Mutating a nanobody against a thioredoxin-like protein

The starting design is a 120-residue nanobody set against a largely helical patch on a thioredoxin-like fold domain-containing protein from Alphaproteobacteria. All structures and binding effects here are predictions, and none has been measured.

Target: MAPASKERRVNKLFNAAAIAAATLFAASAASAQESEAPATNPGIERPGDRAIGDADAPLVLIEYASVACPHCAHWYEQNWPMVSDEFIDTGEVRFILREMLTGEPRLAMAGFLTARCADPELYYDAIHLLFDEQRAIFEAARDGGPRDQYVEIAAALGMNEREFDACLENQEMLNLVIADHEQAIADGVNGTPSFFFNGVQVDSRPAGEPPVFVWHADGEPLMIDGEMVSANADADSFRRIILHFLTQAGE

Starting nanobody: QVQLQESGGGLVQAGGSLRLSCAASGSISSNNTEGWYRQAPGKQRELLASIINPNFKFYADSVKDRFTISRDNAKNTVYLQINSLKPEDTAVYYCNSMHWLGEEWLDSYWGQGTQVTVSS

Backbone model:
């Protein structure tokens, strides 16, 4: 039965990795580089990552994101000009977006297929257009569907409508996006956006009395100049975090 | 032209279960993707589960151990099994079908909703 065999790739079973962890555990233990950091570390650059910035940059910043995740679009709106202009273009940060199917996963898939079908050098232009248009895409999805919005994005990326339709019908690429999402879940990435600075997970958690949301590094409050960093701040707070990790990379 | 009709809602005690159905009138190809949403009074519409392609189902974290989405292609119907219901699951439940492949992909269709009320 085709539907039943297709459901054997159920995300929860694959993400619970009881089967993949059991089989990959035995296989990974046999084939893994037993003395090094885990091959499945979500904070480490991998072959096939779509990176921008200098290959020798002292700081690798990985963001797990979905183009259909409102928090990801908000982070992009508040922070991307600063990160790009002050750190990527200067050669200090190498940036990698890792795709996840969070938010509205059907719209995330359409967006990532659109970005992957563009010329490789336009991948991040595609991602940024998708974030810019996210609200319009969501609003259209509630009505007659967001086809026109995606066709416009694809056209800006050099695809005519037939090329765009063929892109979204590319089953092999669709399965690769799913596999990347499932790998992120298996690696313990629980949501988006999630950030890794040279392998160190940085996330927002409550701390202090009274509790306020502040940035943490590997589960401990991130302290810069003896102060916690407010997670409610935008570009200024994230700039401080980047500068902190750049200082450590220089050591 | 596609119309969707949800059914299977109702009043249920906490800890109970319901099976919601989304039947389509007209032809929905096997290339459609479906999602289930809910909206509680005064809150934003929330995605609960979706089928992206035959091999991939997605669940929101808030429901992923209690809800199960499935599709019966012969009946042109998508189901949401909702178990271990809590009062906070009280909402109108909507299904959405989106044409995924072909020249009309991403055209979107919504049902009118079915009320689920969970009493303690």
């Amino acid at each position: 039965m085709a539907p039943a065999s297709k459901e054997r790739r159920v995300n929860k079973l694959f993400n619970a990795a009881a089967i993949a962890a059991a089989t990959l555990f035995a296989a990974s233990a046999a084939s893994a580089q037993e003395s090094e950091a885990p091959a499945t570390n979500p904070g480490i650059e991998r072959p096939g990552d779509r990176a921008i910035g200098d290959a020798d940059a002292p700081l690798v910043l990985i963001e797990y994101a979905s183009v259909a995740c409102p928090h990801c679009a908000h982070w992009y709106e508040q922070n991307w000009p600063m990160v790009s202009d002050e750190f990527i273009d200067t050669g200090e940060v190498r940036f990698i977006l890792r795709e996840m199917l969070t938010g509205e996963p059907r719209l995330a898939m359409a967006g990532f297929l659109t970005a992957r079908c563009a010329d490789p050098e336009l991948y991040y232009d595609a991602i940024h257009l998708l974030f810019d248009e996210q609200r319009a895409i969501f609003e259209a999805a509630r009505d007659g569907g967001p086809r026109d919005q995606y066709v416009e994005i694809a056209a800006a990326l050099g695809m005519n409508e037939r090329e765009f339709d063929a892109c979204l019908e590319n089953q092999e690429m669709l399965n690769l996006v799913i596999a990347d999402h499932e790998q992120a879940i298996a690696d313990g990435v629980n949501g988006t956006p999630s950030f890794f600075f040279n392998g160190v997970q940085v996330d927002s958690r409550p701390a202090g009395e009274p509790p306020v949301f502040v940035w943490h590094a590997d589960g401990e409050p991130l302290m810069i100049d003896g102060e916690m960093v407010s997670a409610n701040a935008d570009a200024d707070s994230f700039r401080r975090i980047i500068l902190h990790f750049l200082t450590q990379a220089g050591e | 032209q596609v119309q969707l009709q949800e059914s299977g809602g109702g009043l249920v005690q906490a800890g109970g279960s319901l099976r919601l159905s989304c039947a389509a009138s007209g032809s929905i190809s096997s290339n459609n993707t479906e999602g289930w949403y809910r909206q509680a009074p005064g809150k934003q519409r929330e995605l609960l589960a979706s089928i992206i392609n035959p091999n991939f189902k997605f669940y929101a974290d808030s429901v992923k151990d209690r809800f199960t989405i499935s599709r019966d292609n012969a009946k042109n119907t998508v189901y949401l099994q909702i178990n271990s219901l809590k009062p906070e699951d009280t909402a109108v439940y909507y299904c959405n079908s989106m044409h995924w492949l072909g020249e009309e992909w991403l055209d979107s269709y919504w049902g009118q909703g079915t009320q689920v009320t969970v009493s303690s």

Numbering is sequential along each chain, without an antibody scheme. The binder's T33, Y37 and N96 hydrogen-bond to target R106. Its CDR2 lies against target L101, P105, I178 and H181, while CDR3 spreads over a surface including target A110, Y150, F164 and L168. Each trial mutates the binder, starting from the best design so far.

Trial 1. Problem: What happens with P54E in CDR2 and L106V in CDR3? Solution: The design ranks far lower and is dropped. Binder P54 has no lasting target contact, whereas L106 rests against target A110, P146, R147 and Y150. The variant has no reliable pose to inspect. Valine may be too short for that site, though replacing proline could also disturb CDR2.

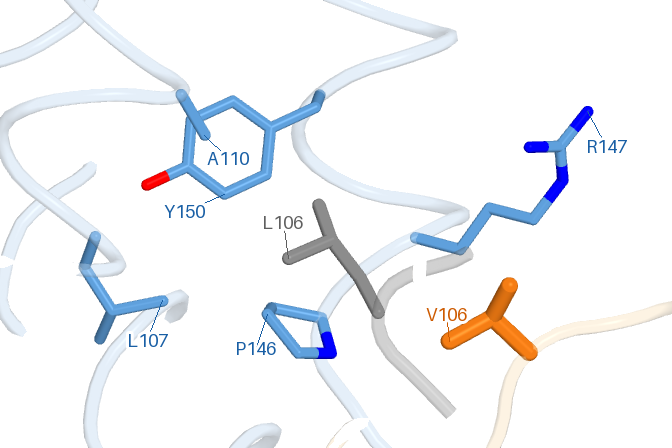
L106V, overlaid on the earlier pose, near target A110, P146, R147 and Y150, with the old side chain gray, the new one orange and target residues blue. Each close-up shows one of several predicted models, with close polar atoms joined by dashes; the text goes by what most predictions agree on, which may be fewer bonds.

Trial 2. Problem: How do F58L in CDR2 and E103D in CDR3 fare? Solution: Predicted affinity is about the same, and the starting design stays. Leucine keeps phenylalanine's contact with target P105 and adds target L101, while binder F56 loses target L101 and H181. Binder E103 only grazes target R147, and aspartate finds no steady partner. Gains and losses seem to cancel.

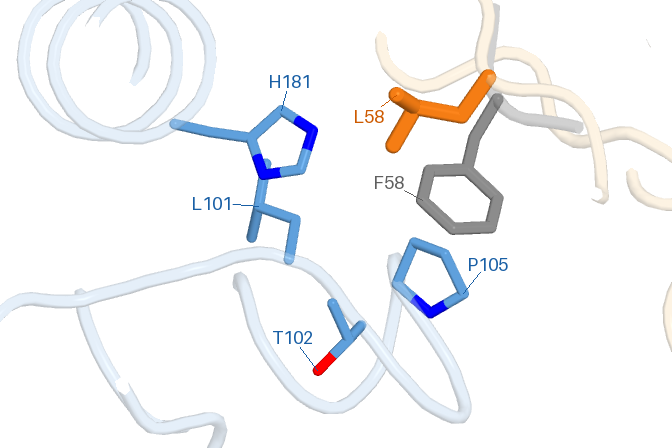
F58L beside target L101, P105 and H181.

Trial 3. Problem: What follows from F56K in CDR2 with L106Y in CDR3? Solution: The pair is predicted to destabilize the complex greatly and is discarded. Binder F56 covers target L101, I178 and H181, a mostly nonpolar patch that may suit a charged lysine poorly. Tyrosine could also crowd leucine's site by target Y150. Without a dependable pose, both explanations remain guesses.

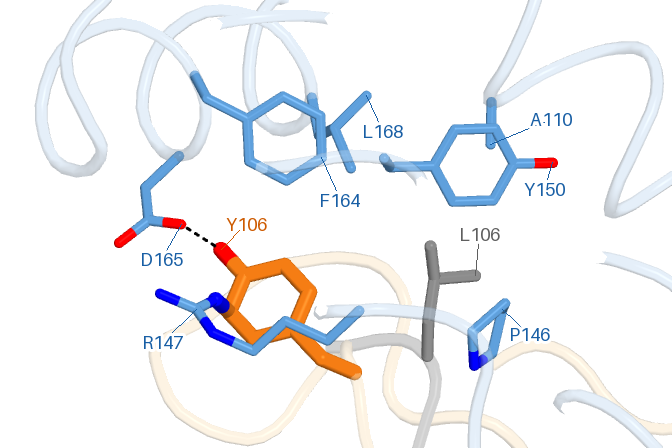
L106Y among target A110, P146, R147 and Y150.

Trial 4. Problem: Suppose G35E in CDR1 accompanies L106A in CDR3; what then? Solution: Predicted affinity is much lower, so neither is kept. Binder G35 just brushes target R106, and glutamate offers an opposite charge but needs far more room. Alanine removes most of the side chain that meets target P146 and Y150. No trustworthy pose emerges to show which matters.

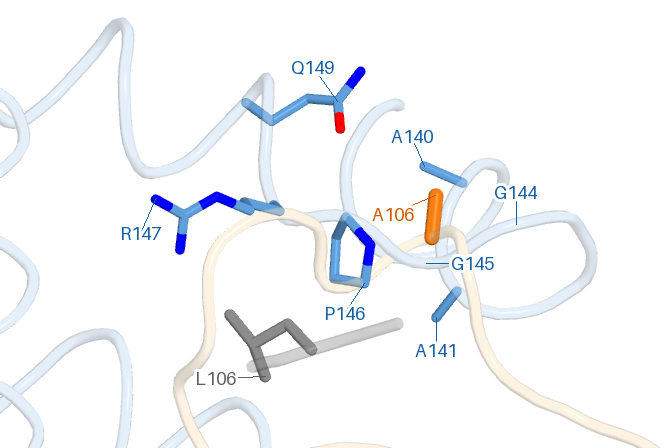
L106A, overlaid on the earlier pose, near target A141, P146 and R147.

Trial 5. Problem: Where do F56Y in CDR2 and N96K in CDR3 leave the design? Solution: It ranks far lower and is set aside, with its placement uncertain. Binder N96 hydrogen-bonds to target R106, so lysine would plausibly bring like charges together. Tyrosine adds a hydroxyl to the ring lying on target L101 and I178, which may carry its own cost.

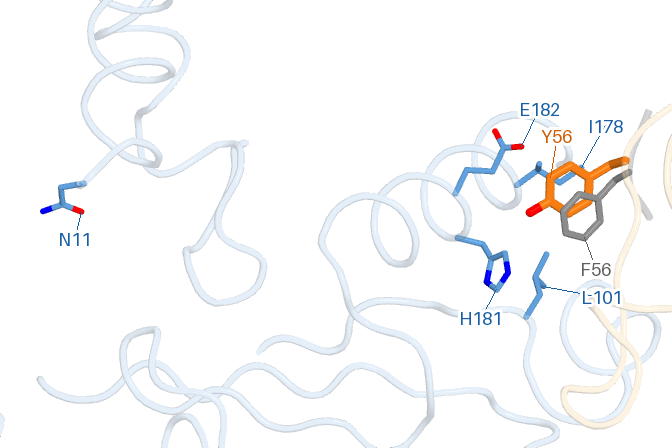
F56Y near target L101, I178, H181 and E182.

Trial 6. Problem: What do E34P in CDR1 and E103S in CDR3 do? Solution: The modelled interaction gets stronger, making this the best design so far. Binder position 34 only grazes target R106 either way, and position 103 trades a faint touch on target R147 for one on E169. Binder I52 gains packing against target R106, but Y37 loses its hydrogen bond there and binder L101 loosens from target E169. These contacts do not explain the gain. Proline may steady the backbone, or serine may relieve repulsion near acidic target residues.

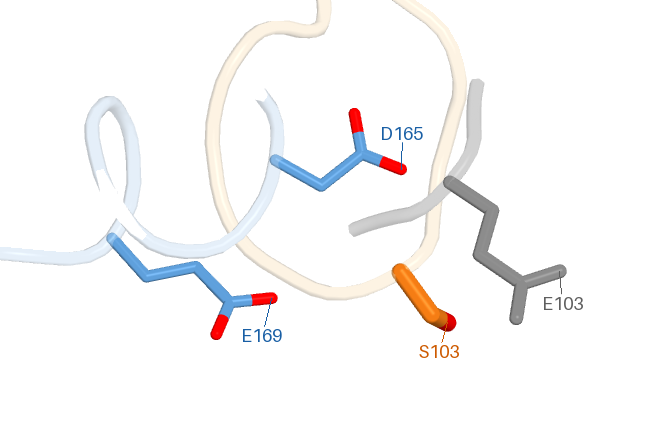
E103S near target D165 and E169.

Trial 7. Problem: With those mutations carried forward, how do F56I in CDR2 and L101R in CDR3 perform? Solution: Predicted affinity is much higher, and both join the best design so far. Isoleucine keeps phenylalanine's contacts with target L101, I178 and H181 and adds P105, suggesting a snugger fit. Like the leucine it replaces, arginine has only a glancing contact with target E169, though their charges are complementary. Binder S50 takes over from Y37 in hydrogen-bonding to target E104. Either mutation could drive the gain.

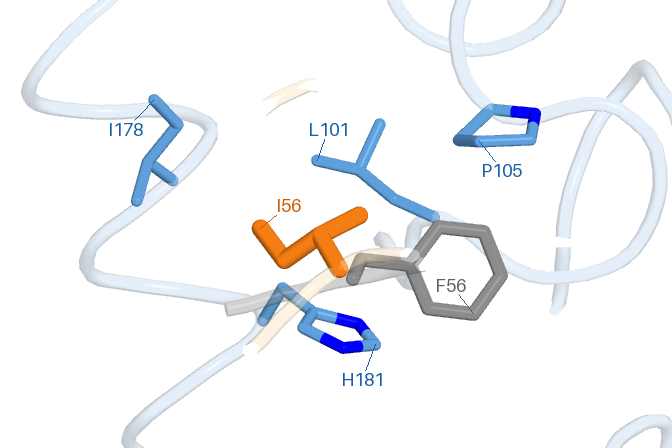
F56I, with the old binder overlaid on the new pose, against target L101, P105, I178 and H181.

Trial 8. Problem: What comes of S50G in CDR2 and G102D in CDR3? Solution: The modelled interaction gets weaker, and the pair is dropped. Binder S50 hydrogen-bonds to target E104 and lies against R106; glycine loses both and merely skims target P105. Binder G102 lightly touches target R147, D165 and E169, while aspartate holds no steady contact. The missing hydroxyl is a likely cost, and acid near acid may be another.

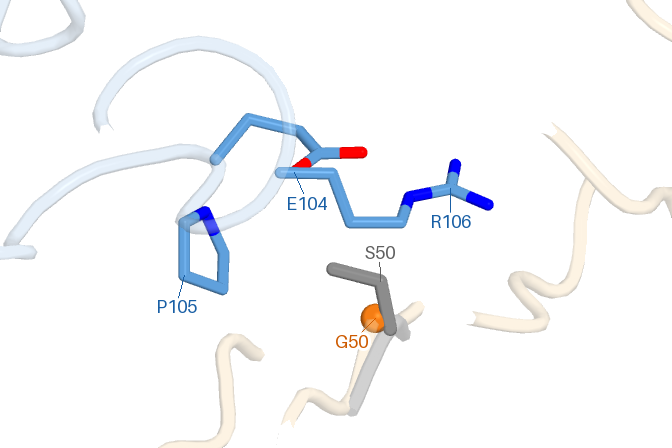
S50G beside target E104, P105 and R106.

Trial 9. Problem: What if F58L in CDR2 is combined with N96K in CDR3? Solution: The combination ranks far lower and is not kept. Binder F58 rests on target G103 and P105, and N96 bonds to target R106, but the variant cannot be placed reliably. F58L was tolerated in trial 2, in an earlier design, so suspicion falls on lysine facing arginine.

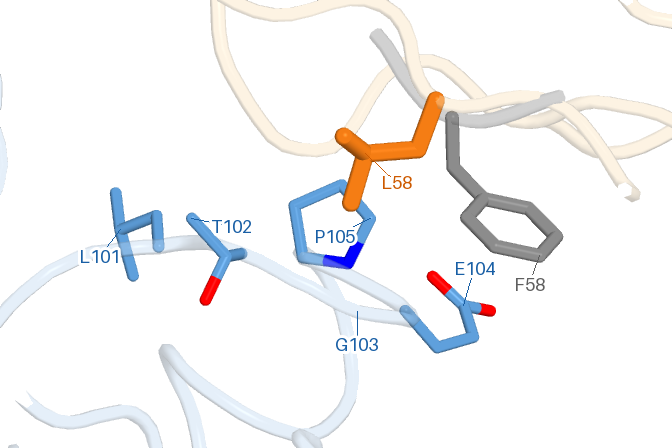
F58L, overlaid on the earlier pose, near target G103, E104 and P105.

Trial 10. Problem: How does CDR3 take N96D and L106F? Solution: They are predicted to destabilize the complex, so trial 7's design stays. Aspartate turns the hydrogen bond with target R106 into a salt bridge. Phenylalanine keeps target A110, R147 and Y150 and gains P146, but loses leucine's contacts with F164 and L168. Binder Y37 and W110 also stop packing against target R142. The lost packing may outweigh the charge pair, although aspartate itself could be unhelpful.

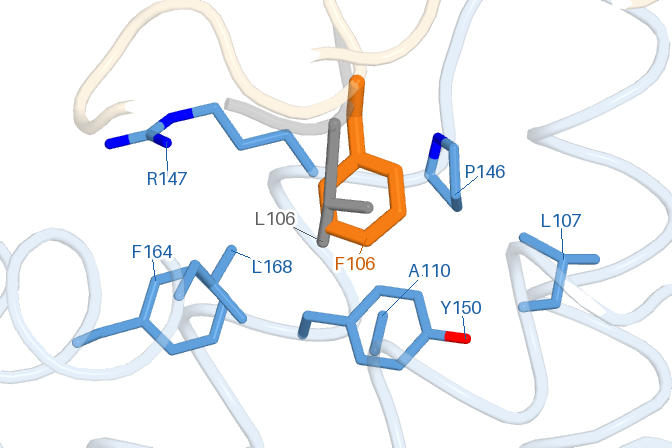
L106F among target A110, R147, Y150, F164 and L168.

Trial 11. Problem: What is the effect of T33A in CDR1 with W105F in CDR3? Solution: This design ranks higher and becomes the best design so far. Alanine preserves threonine's packing and backbone hydrogen bond with target R106. Phenylalanine retains tryptophan's backbone bond to target R147 and contact with L168, and adds target A110, Y150 and F164. The smaller ring probably settles better into this hydrophobic pocket, though alanine may contribute.

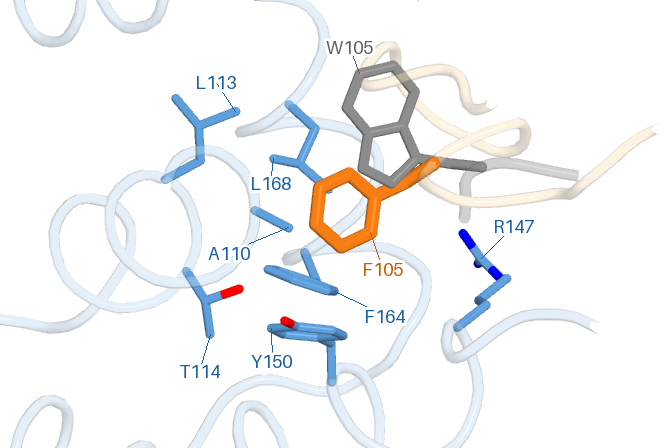
W105F among target A110, R147, Y150, F164 and L168.

Trial 12. Problem: Building on that design, what do S50I and I56V do in CDR2? Solution: The modelled interaction gets much weaker, and both are discarded. Isoleucine at binder position 50 lies against target E104, P105 and R106 but cannot make serine's hydrogen bond to E104. Valine, a carbon shorter than isoleucine, keeps target L101 and P105 but no longer reaches I178 or H181. Both losses plausibly count.

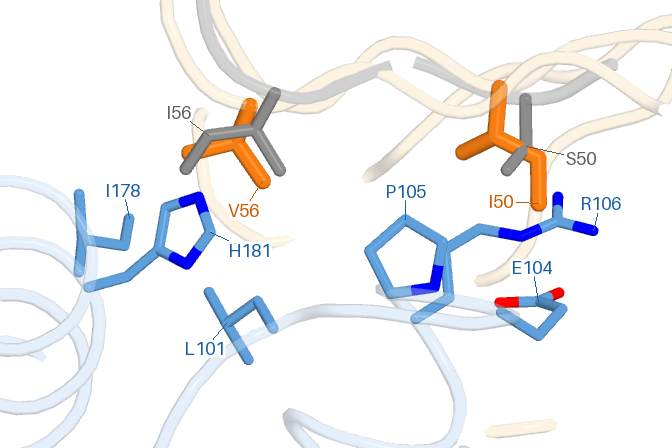
I56V and S50I near target L101, E104, P105, R106, I178 and H181.

Trial 13. Problem: How do N31F in CDR1 and F58Y in CDR2 compare? Solution: Predicted affinity is essentially unchanged, and trial 11's design stays. Binder N31 only skims target Q171 and L174, and phenylalanine there finds no lasting contact. Tyrosine covers target G103, E104 and P105 just as F58 does, so its hydroxyl appears to add little.

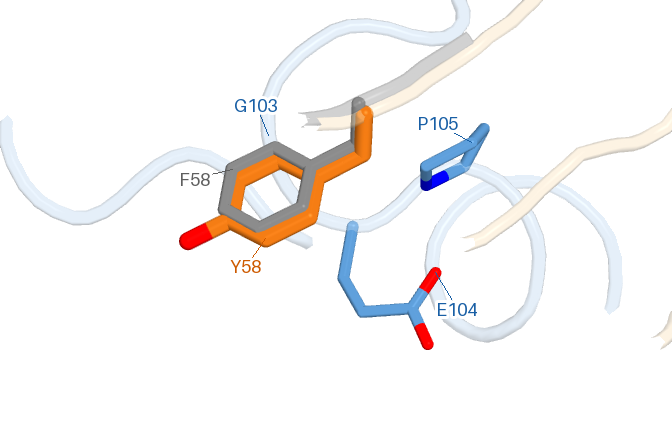
F58Y against target G103, E104 and P105.

Trial 14. Problem: What results from F58I in CDR2 and F105I in CDR3? Solution: The variant ranks lower and is set aside. The pose shifts, and binder I58 keeps target G103 and P105 but loses E104. Binder I105 retains target L168 and the backbone bond to R147, but exchanges A110, Y150 and F164 for acidic D165 and E169. Isoleucine seems to fill the pocket less well than a flat ring.

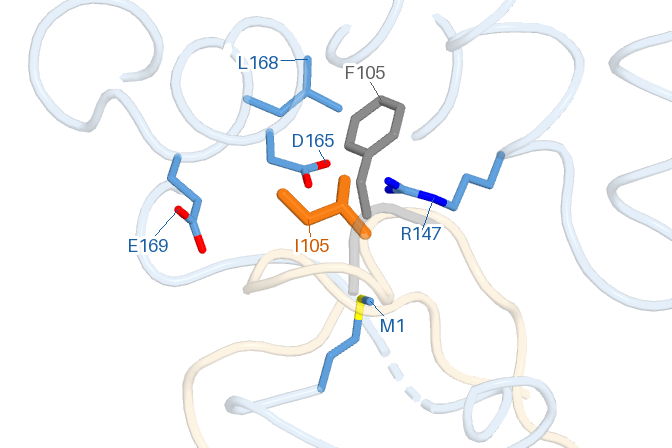
F105I, with the old binder overlaid on the new pose, near target R147, D165, L168 and E169.

Trial 15. Problem: What happens when CDR3 receives M98Q and L106Y? Solution: Predicted affinity is lower, and neither is adopted. Glutamine keeps methionine's contact with target R106 but loses nonpolar L107 and A141. Tyrosine keeps target P146 but leaves A110, R147 and Y150 for A141 and G145. Both new side chains are more polar and appear to give up useful packing.

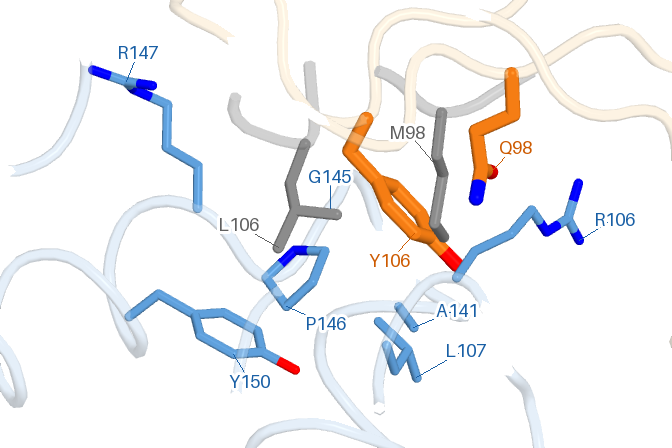
L106Y and M98Q near target R106, L107, A141, P146 and Y150.

The best design overall comes from trial 11 and ranks far higher than the start. It carries T33A, E34P, F56I, L101R, E103S and W105F, and its interface is confidently predicted.

Final nanobody: QVQLQESGGGLVQAGGSLRLSCAASGSISSNNAPGWYRQAPGKQRELLASIINPNIKFYADSVKDRFTISRDNAKNTVYLQINSLKPEDTAVYYCNSMHWRGSEFLDSYWGQGTQVTVSS

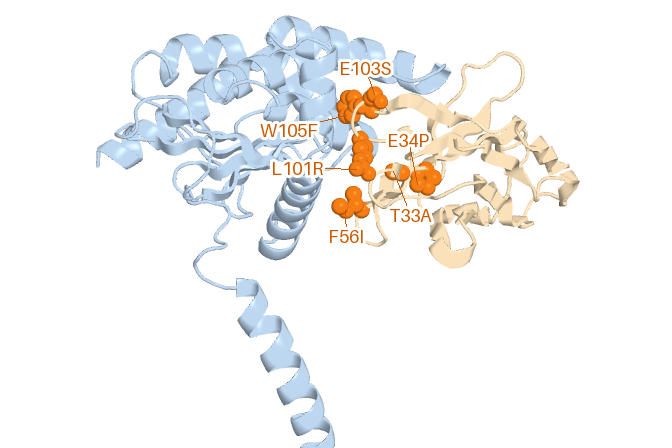
The final complex, with the target pale blue, the binder pale orange and side chains that differ from the start as orange spheres.

What does this target want? The predictions favor hydrogen bonds around its R106 and E104, with hydrophobic packing on either side. Binder Y37, N96 and the backbone of A33 bond to target R106, while the small hydroxyl side chain of S50 serves target E104. In CDR2, isoleucine at 56 spans target L101, P105, I178 and H181, and position 58 tolerates phenylalanine or tyrosine.

In CDR3, the favored set is M98 against target L107 and A141, W100 against target M109, L113 and L174, and F105 and L106 around target A110 and Y150. Binder R101 forms a salt bridge with target E169 in the final model.

The predictions argue against lysine at binder position 96, losing serine at 50, a shorter or charged side chain at 56, and isoleucine at 105. Every design replacing binder L106 ranks lower, whether the substitute is smaller or larger. Since all mutations come in pairs, each of these preferences remains an inference.